The target is a DUF4178 domain-containing protein from Eubacteriales.

Target sequence: MLLDITAPIIPFEGFGEIKLYSTRDELKDLLEMEGVTSKIIFDDWIQYDIQNNIELLFHLKNNKLFRITTLDNYKGKLFEKIGVGTTAEDMLKFEPSFIYDDFEEVWESDKGVFIEMDAETNKVRWISVYIPELDLENFEDCKW

Starting minibinder sequence: MSAEDVLRRILYLKPKLSEEEFSSLLSKFEKNPDSMQYRFSPTGIQYFLVNGELVFYYREKRR

Predicted starting complex, target first:
């Protein structure tokens, strides 16, 4: 599979053909591309940076993808309108359900998505979709 | 999450914390190893709780 950096950001599903809950083996061709770096976190997670386009986070106990985040080069949109570089004003116009969490410093909604802003421009920078189990106390049991 | 898994999260933070912060967190774990809970927020904040009460947090650097 080749990376389509214009693919839609879909809460609860993924970025286009890159699906939440996919295993590292299922995404092997993507993860073995040039310009891909990785690091181990807590000895049981692995994070990949795919050419400054997307960040992928897998749990090593079940080998499954649980979070996908835009990086600077990503062009795809959430709800067809919100992407890297969208102003806060436009983001809230398109999706009024976003609520800013001052402690976590993110815009969040009940639609399985978080948005982090560029501190200097106050424009959308990182859009993350994630599995619902990430919010649960038993996430680390990896029964998902 | 087992007490061993929680300890692994604490030990991961050792190089990121001051000696005082790390010693405090580790001491709280050692007093309550089976009751300390760990939660990772999607945005990178790590929470440590004892009996539902937040006793320590660490914000992952991204910004």
């Amino acid at each position: 599979m080749l990376l389509d950096i214009t693919a839609p950001i879909i809460p609860f599903e993924g970025f286009g053909e890159i699906k939440l809950y996919s295993t590292r083996d299922e995404l092997k061709d993507l993860l073995e591309m040039e310009g891909v770096t990785s690091k181990i976190i807590f000895d049981d997670w692995i994070q990949y940076d795919i050419q400054n386009n997307i960040e992928l986070l897998f749990h090593l106990k079940n080998n499954k993808l649980f979070r996908i985040t835009t990086l600077d080069n990503y062009k795809g949109k959430l709800f067809e309108k919100i992407g890297v570089g969208t102003t806060a004003e436009d983001m809230l116009k398109f999706e009024p359900s976003f609520i800013y969490d001052d402690f976590e410093e993110v815009w969040e909604s009940d639609k399985g998505v978080f948005i982090e802003m560029d501190a200097e421009t106050n424009k959308v920078r990182w859009i993350s979709v994630y599995i619902p189990e990430l919010d649960l106390e038993n996430f680390e049991d990896c029964k998902w | 999450m087992s007490a061993e898994d929680v300890l692994r999260r604490i030990l991961y933070l050792k190089p990121k914390l001051s000696e005082e912060e790390f010693s405090s967190l580790l001491s709280k774990f050692e007093k309550n190893p089976d009751s300390m809970q760990y939660r990772f927020s999607p945005t990178g904040i790590q929470y440590f709780l004892v009996n539902g009460e937040l006793v320590f947090y660490y914000r992952e650097k991204r910004r």

Nothing here is measured in a laboratory; every structure and every effect on binding is a computed prediction.

## Variant 1: F40M

Q: Binder F40, on the first strand, rests against target W45. Is F40M predicted to be a help, a hindrance or neither for binding?

A: Neither, really, so the starting design remains the current lead. Methionine keeps the contact with target W45 and also reaches F42, apparently an even trade between hydrophobic side chains.

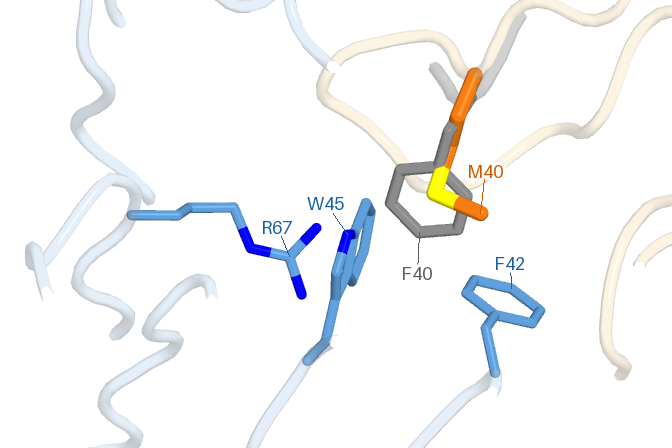
F40M near target F42, W45 and R67, with the old side chain gray, the new one orange and target residues blue. Only one of the repeated predictions is pictured each time, with dashes for its possible hydrogen bonds; a bond that most other predictions lack is treated as absent in the text.

## Variant 2: R62H

Q: Binder R62, in the C-terminal loop, forms salt bridges with target E55 and E116, touches W126 and lies near the like-charged R67. Is R62H a predicted gain, a loss or neutral for binding?

A: Neutral, and it is not kept. Histidine retains only target W126, while binder R39 gains a hydrogen bond to the backbone of target D135. Relief from repulsion may offset the lost salt bridges.

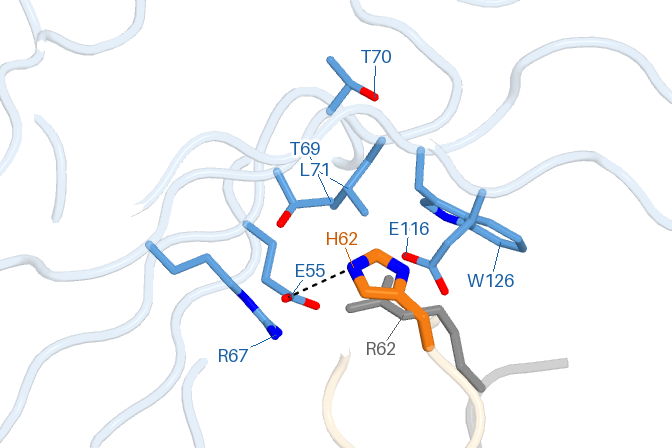
R62H near target E55, R67, E116 and W126.

## Variant 3: R8G

Q: Binder R8, on the first helix, leans on target D43. Would R8G be a gain or a loss in modelled binding?

A: Neither one, so R8 stays. Glycine makes no lasting contact with the target, which suggests that the arginine contributes little in this design.

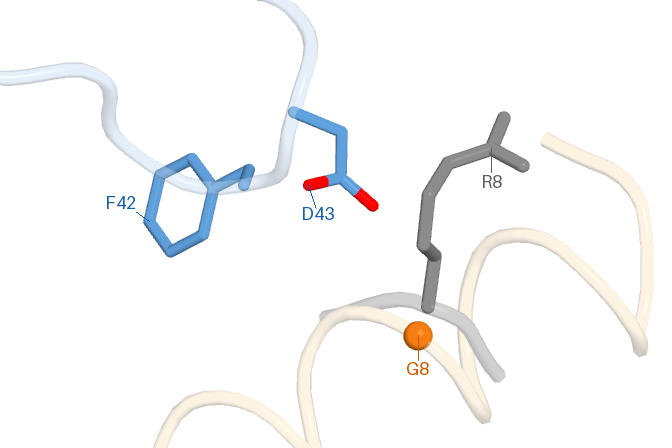
R8G near target F42 and D43.

## Variant 4: R59P

Q: Binder R59, on the third strand, hydrogen-bonds to the backbone of target F103. Is R59P expected to reinforce the interaction?

A: No, it is expected to leave it much as is, and the current lead stands. Proline loses the bond, and other contacts shift: binder R9, for example, leaves target F42 and gains a salt bridge with target D43. These changes may cancel out.

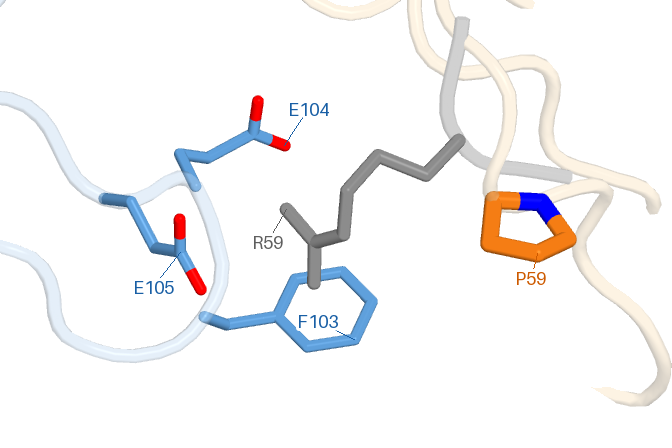
R59P near target F103, E104 and E105.

## Variant 5: R9K and R62F

Q: Binder R9, on the first helix, touches target F42 and pairs with D44 and E140. Binder R62 sits among target E55, R67, E116 and W126. If R9K and R62F are introduced together, is binding predicted to drop?

A: No, it is predicted to rise sharply, and this variant becomes the current lead. Binder K9 keeps both salt bridges and hydrogen-bonds to the backbone of target F42. Binder F62 settles on a different patch, target I41, F42, W45 and L57, with a backbone hydrogen bond to target Q47. Covering that hydrophobic surface plausibly helps, but this variant cannot divide the credit between the swaps.

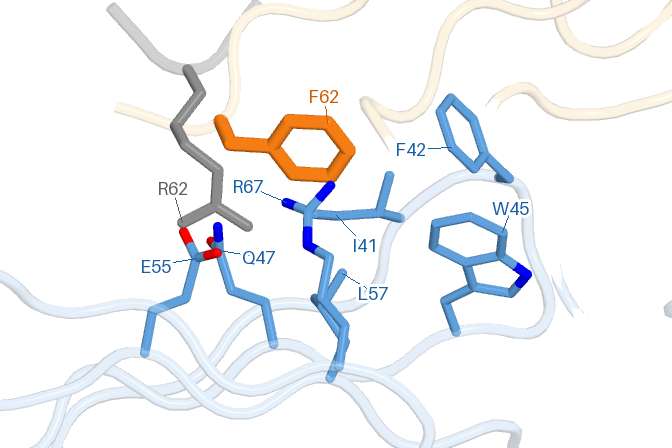
R62F near target I41, F42, W45, Q47 and L57, with the old binder laid onto the new pose.

## Variant 6: P42L

Q: Binder P42, in the loop after the first strand, nestles against target F114, Y130, L134 and D135, and its backbone bonds to R67. What is the predicted verdict on P42L: help, hindrance or neither?

A: Neither, and proline stays. Leucine keeps the same partners, so this site seems to accept either nonpolar side chain.

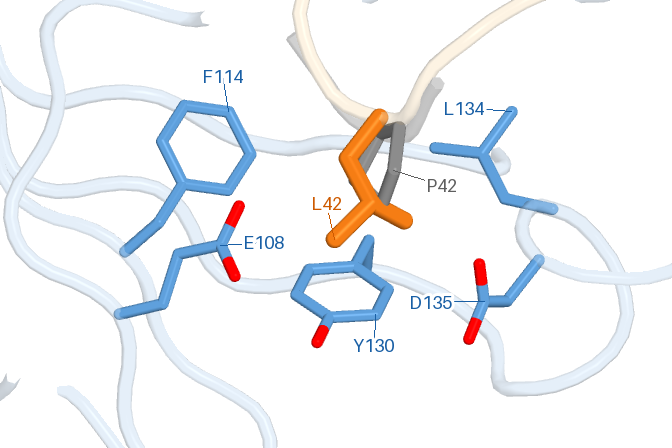
P42L near target F114, Y130, L134 and D135.

## Variant 7: F40I

Q: In the current lead, binder F40 touches target F42, W45, F139 and E140. Which label fits the computed effect of F40I on binding: gain, loss or neutral?

A: Gain, and the swap is carried forward. Isoleucine touches only target F42 and W45, so the contacts do not explain the improvement. Its beta-branched shape, which generally suits strands, may steady the binder.

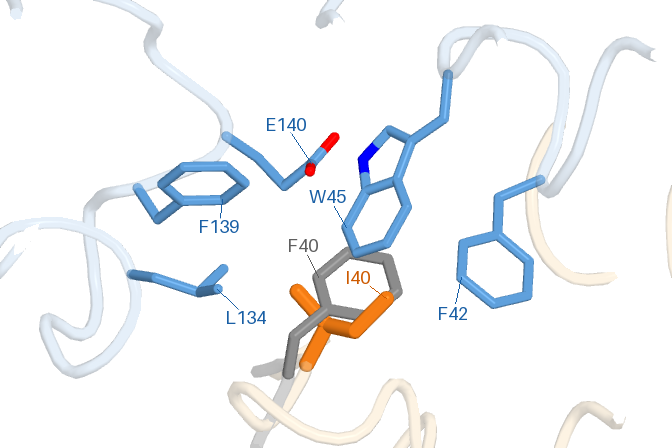
F40I near target F42, W45, F139 and E140.

## Variant 8: Y12D

Q: Binder Y12, on the first helix, lies against target I41, F42 and D43 and hydrogen-bonds to the F42 backbone. Would Y12D be a gain or a loss for predicted binding?

A: A large loss, so Y12 stays. Aspartate gives up the packing and puts a negative charge beside target D43, while binder K9 loses its salt bridge with target E140. Lost surface and repulsion probably both matter.

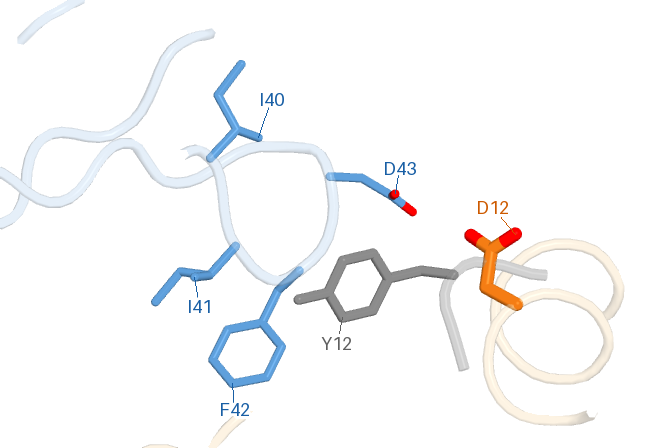
Y12D near target I40, I41, F42 and D43.

## Variant 9: R63I

Q: The binder's terminal residue, R63, forms salt bridges with target E55 and E116, rests on L71 and W126, and lies near R67. Is R63I likely to reinforce the modelled interaction?

A: No, it is predicted to undermine it badly, and R63 is retained. Isoleucine finds no stable partner, and binder Y12, E60 and F62 all lose touch with target I41. The arginine probably anchors the tail at an acidic site that a nonpolar residue cannot satisfy.

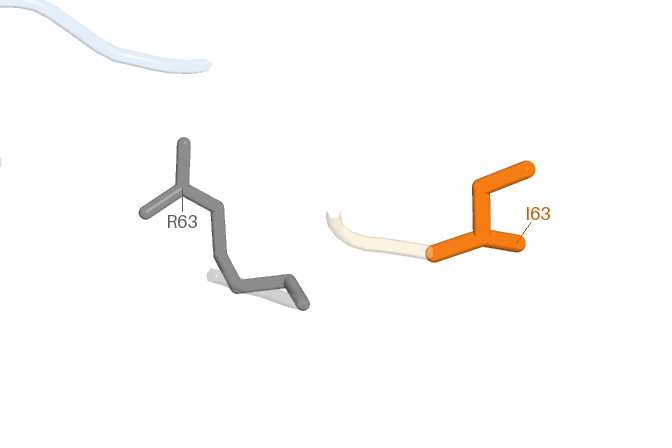
R63I, with the old binder laid onto the new pose.

## Variant 10: K61D

Q: Binder K61, also in the tail, only grazes target K39. Assume K61D is introduced. Is binding predicted to drop?

A: Yes, it is predicted to drop, so K61 stays. Aspartate has no steady contact, binder F62 shifts from target W45 toward K39 and Q47, and binder R39 loses its salt bridge with target E137. The cost seems indirect, perhaps because reversing the charge repositions the tail.

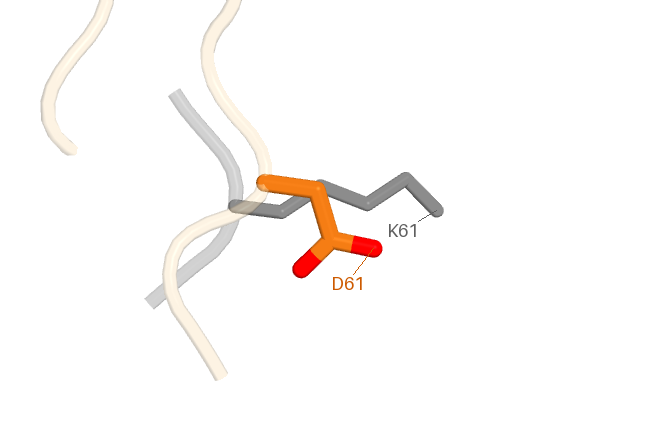
Close-up of the binder's K61D swap.

## Variant 11: S41T

Q: Binder S41, on the first strand, hydrogen-bonds to target E104. Is S41T expected to help binding, hinder it or do neither?

A: It is expected to help, and it joins the current lead. Threonine merely brushes target E104, and binder Y47 also loses its bond to that residue. The contacts offer no explanation, though threonine's preference for strands might.

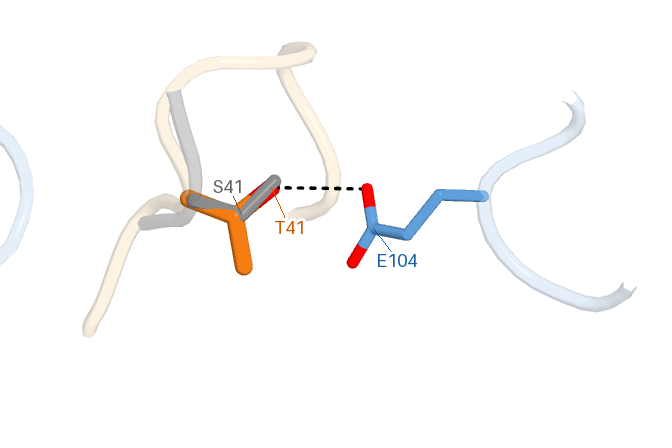
S41T near target E104.

## Variant 12: I40V

Q: Binder I40 sits against target F42 and W45. Does I40V count as a gain, a loss or neutral for predicted binding?

A: Neutral, and isoleucine stays. Valine keeps both partners and adds target F139 and E140. Phenylalanine touches these too yet ranks below isoleucine, so beta branching may matter more here than reach.

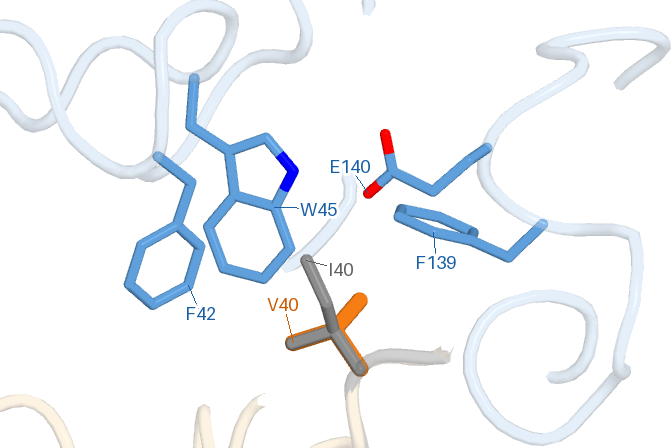
I40V near target F42, W45, F139 and E140.

## Variant 13: F62D

Q: Binder F62 now lies on target W45, L57 and R67, with its backbone bonded to Q47. Would F62D be a gain or a loss in computed binding?

A: A loss, and the current lead is unchanged. Aspartate holds none of these contacts, and binder R63 slips off target L71. A short, charged side chain presumably suits this largely hydrophobic patch poorly, even with target R67 nearby.

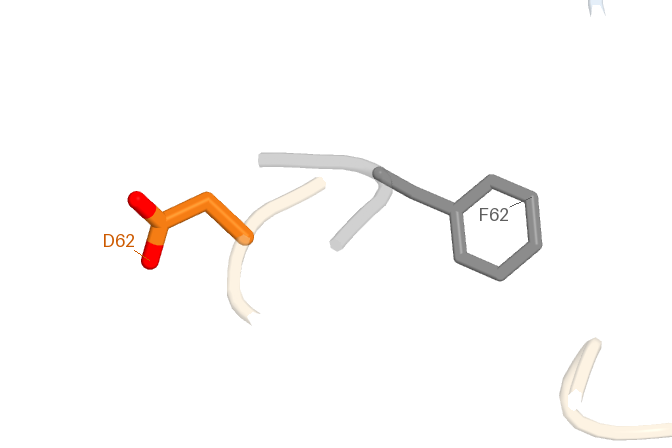
F62D, with the old binder laid onto the new pose.

## Variant 14: T43F

Q: Binder T43, in the loop between the first two strands, hydrogen-bonds to target E104 and fits against E104, V106 and F114. Is T43F expected to reinforce the interaction?

A: No, it is expected to undermine it, so T43 stays. Phenylalanine keeps the packing and reaches target E108, but lacks the hydroxyl for the hydrogen bond. Extra bulk among acidic residues seems a poor exchange.

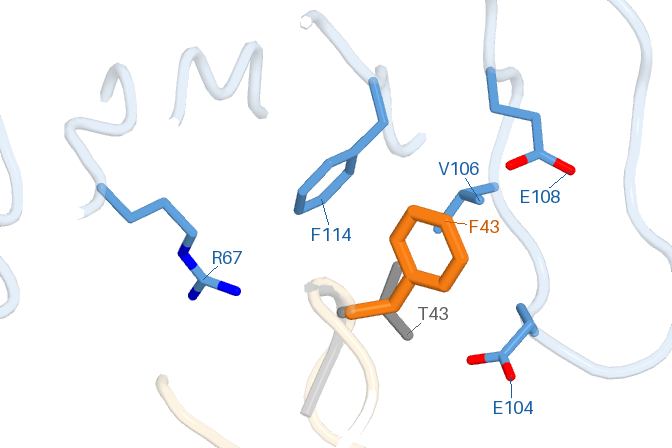
T43F near target E104, V106, E108 and F114.

## Variant 15: F62R

Q: Suppose F62R restores the binder's original arginine in place of the ring lying on target W45, L57 and R67. Is binding predicted to drop?

A: Yes, it is predicted to drop, and F62 is kept. Arginine only skims target E116 and W126, and binder R63 loses target L71. Because binder K9 is present in both designs, this comparison supports a benefit from the phenylalanine itself, probably through hydrophobic packing.

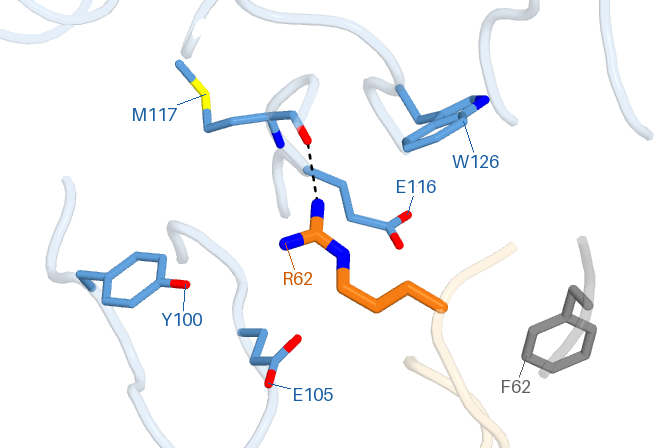
F62R near target E105, E116 and W126, with the old binder laid onto the new pose.

## Variant 16: G44Y

Q: Binder G44, on the second strand, makes only glancing contact with target F42 and R67. Is G44Y a predicted help, a hindrance or neither?

A: A major hindrance, so glycine stays. Tyrosine presses against target I41, F42, W45, L57 and R67 and hydrogen-bonds to Q47, E55 and R67. However, binder F62 loses its hold on target W45, Q47 and R67. The two rings appear to compete for one site, so the new contacts come at the expense of existing ones.

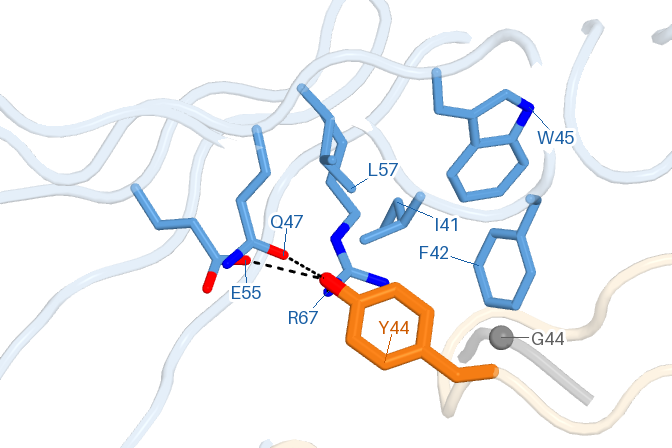
G44Y near target F42, W45, Q47, E55, L57 and R67.

## Variant 17: Y12M

Q: Binder Y12 still covers target I41, F42 and D43. How should Y12M be labelled for modelled binding: gain, loss or neutral?

A: Loss, and tyrosine is retained. Methionine reaches target F42 and D43 but not I41, and binder K9 loses its bond to the backbone of target F42. Together with Y12D, this suggests that a broad ring fits here better than a flexible chain or a short acid.

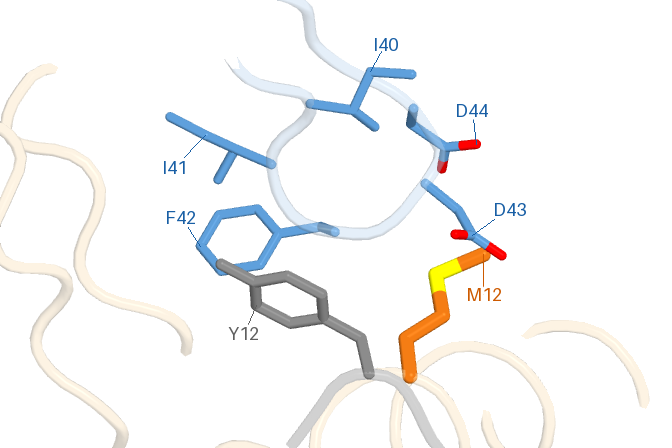
Y12M near target I41, F42, D43 and D44.

## Variant 18: T43V and Y47Q

Q: Binder T43 bonds to target E104 and touches V106 and F114, while binder Y47, on the second strand, rests on target F103. Would T43V with Y47Q be a predicted gain or loss for binding?

A: A loss, and neither swap is kept. Valine preserves the packing and gains a backbone hydrogen bond to target R67, but loses the bond to E104. Glutamine hardly reaches target F103. Either change could be responsible, or both.

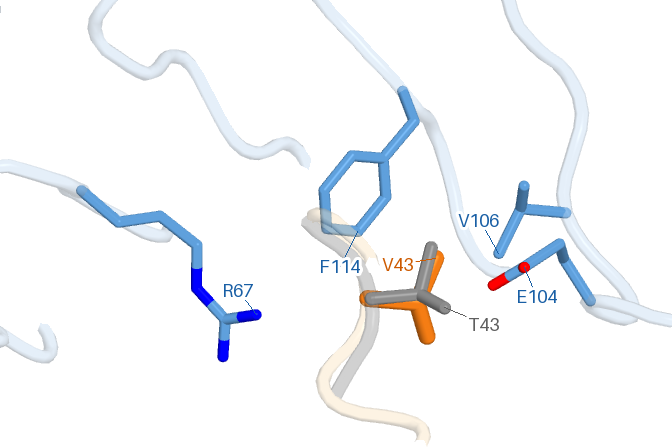
T43V near target R67, E104, V106 and F114.

## Variant 19: E60Y

Q: Binder E60, in the tail, lies against target I41 and F42. Is E60Y expected to reinforce the interaction?

A: No, it is expected to leave it about level, so E60 stays. Tyrosine keeps both contacts and adds a hydrogen bond to target K39, which may be worth little if water competes for it.

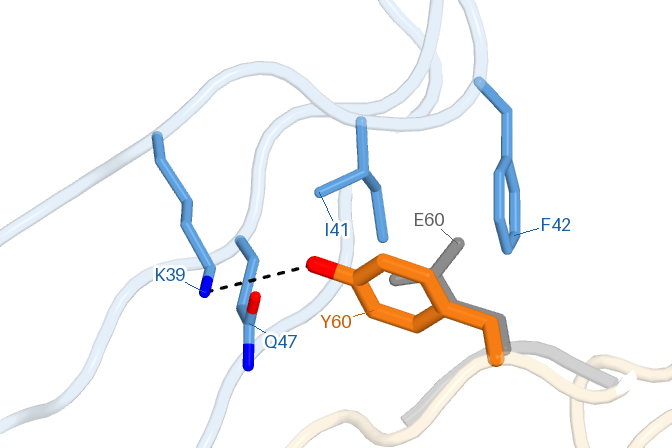
E60Y near target K39, I41, F42 and Q47.

## The overall best design

Variant 11 is the best design, carrying R9K, F40I, S41T and R62F. Its predicted binding ranks far above that of the start, and its interface is modelled with confidence.

Final sequence: MSAEDVLRKILYLKPKLSEEEFSSLLSKFEKNPDSMQYRITPTGIQYFLVNGELVFYYREKFR

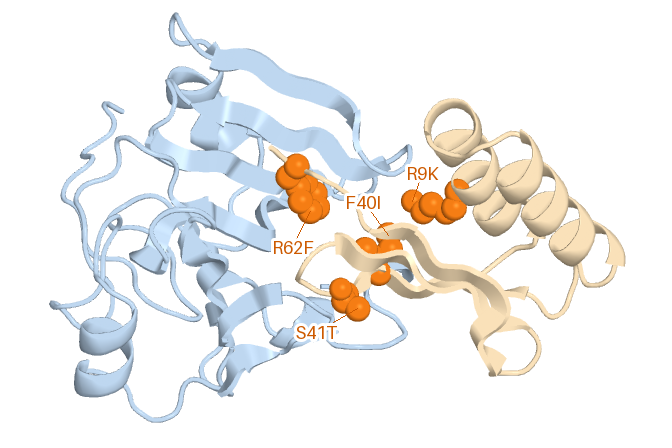
The whole final complex, with the target pale blue, the binder pale orange and the side chains that differ from the start as orange spheres.

## What this target wants from a binder

The predictions favor hydrophobic cover for target I41, F42, W45 and L57, supplied by tyrosine at binder position 12, phenylalanine at 62, and isoleucine or valine at 40. They also favor threonine over serine at binder position 41, possibly for the strand's sake.

Around this patch, the favored design meets acidic residues with positive or polar side chains. Binder R63 pairs with target E55 and E116, and the small hydroxyl-bearing binder T43 bonds to target E104. Binder K9 pairs with target D44 and E140, and binder Y47 rests on target F103, though neither position is varied alone.

The predictions argue against aspartate at binder positions 12, 61 and 62, methionine at 12, arginine at 62 and isoleucine at 63. They also disfavor a bulky ring at 43 or 44, where glycine at the latter seems to leave room for binder F62. Binder positions 8, 42, 59 and 60 each tolerate the one swap tried, without a predicted gain.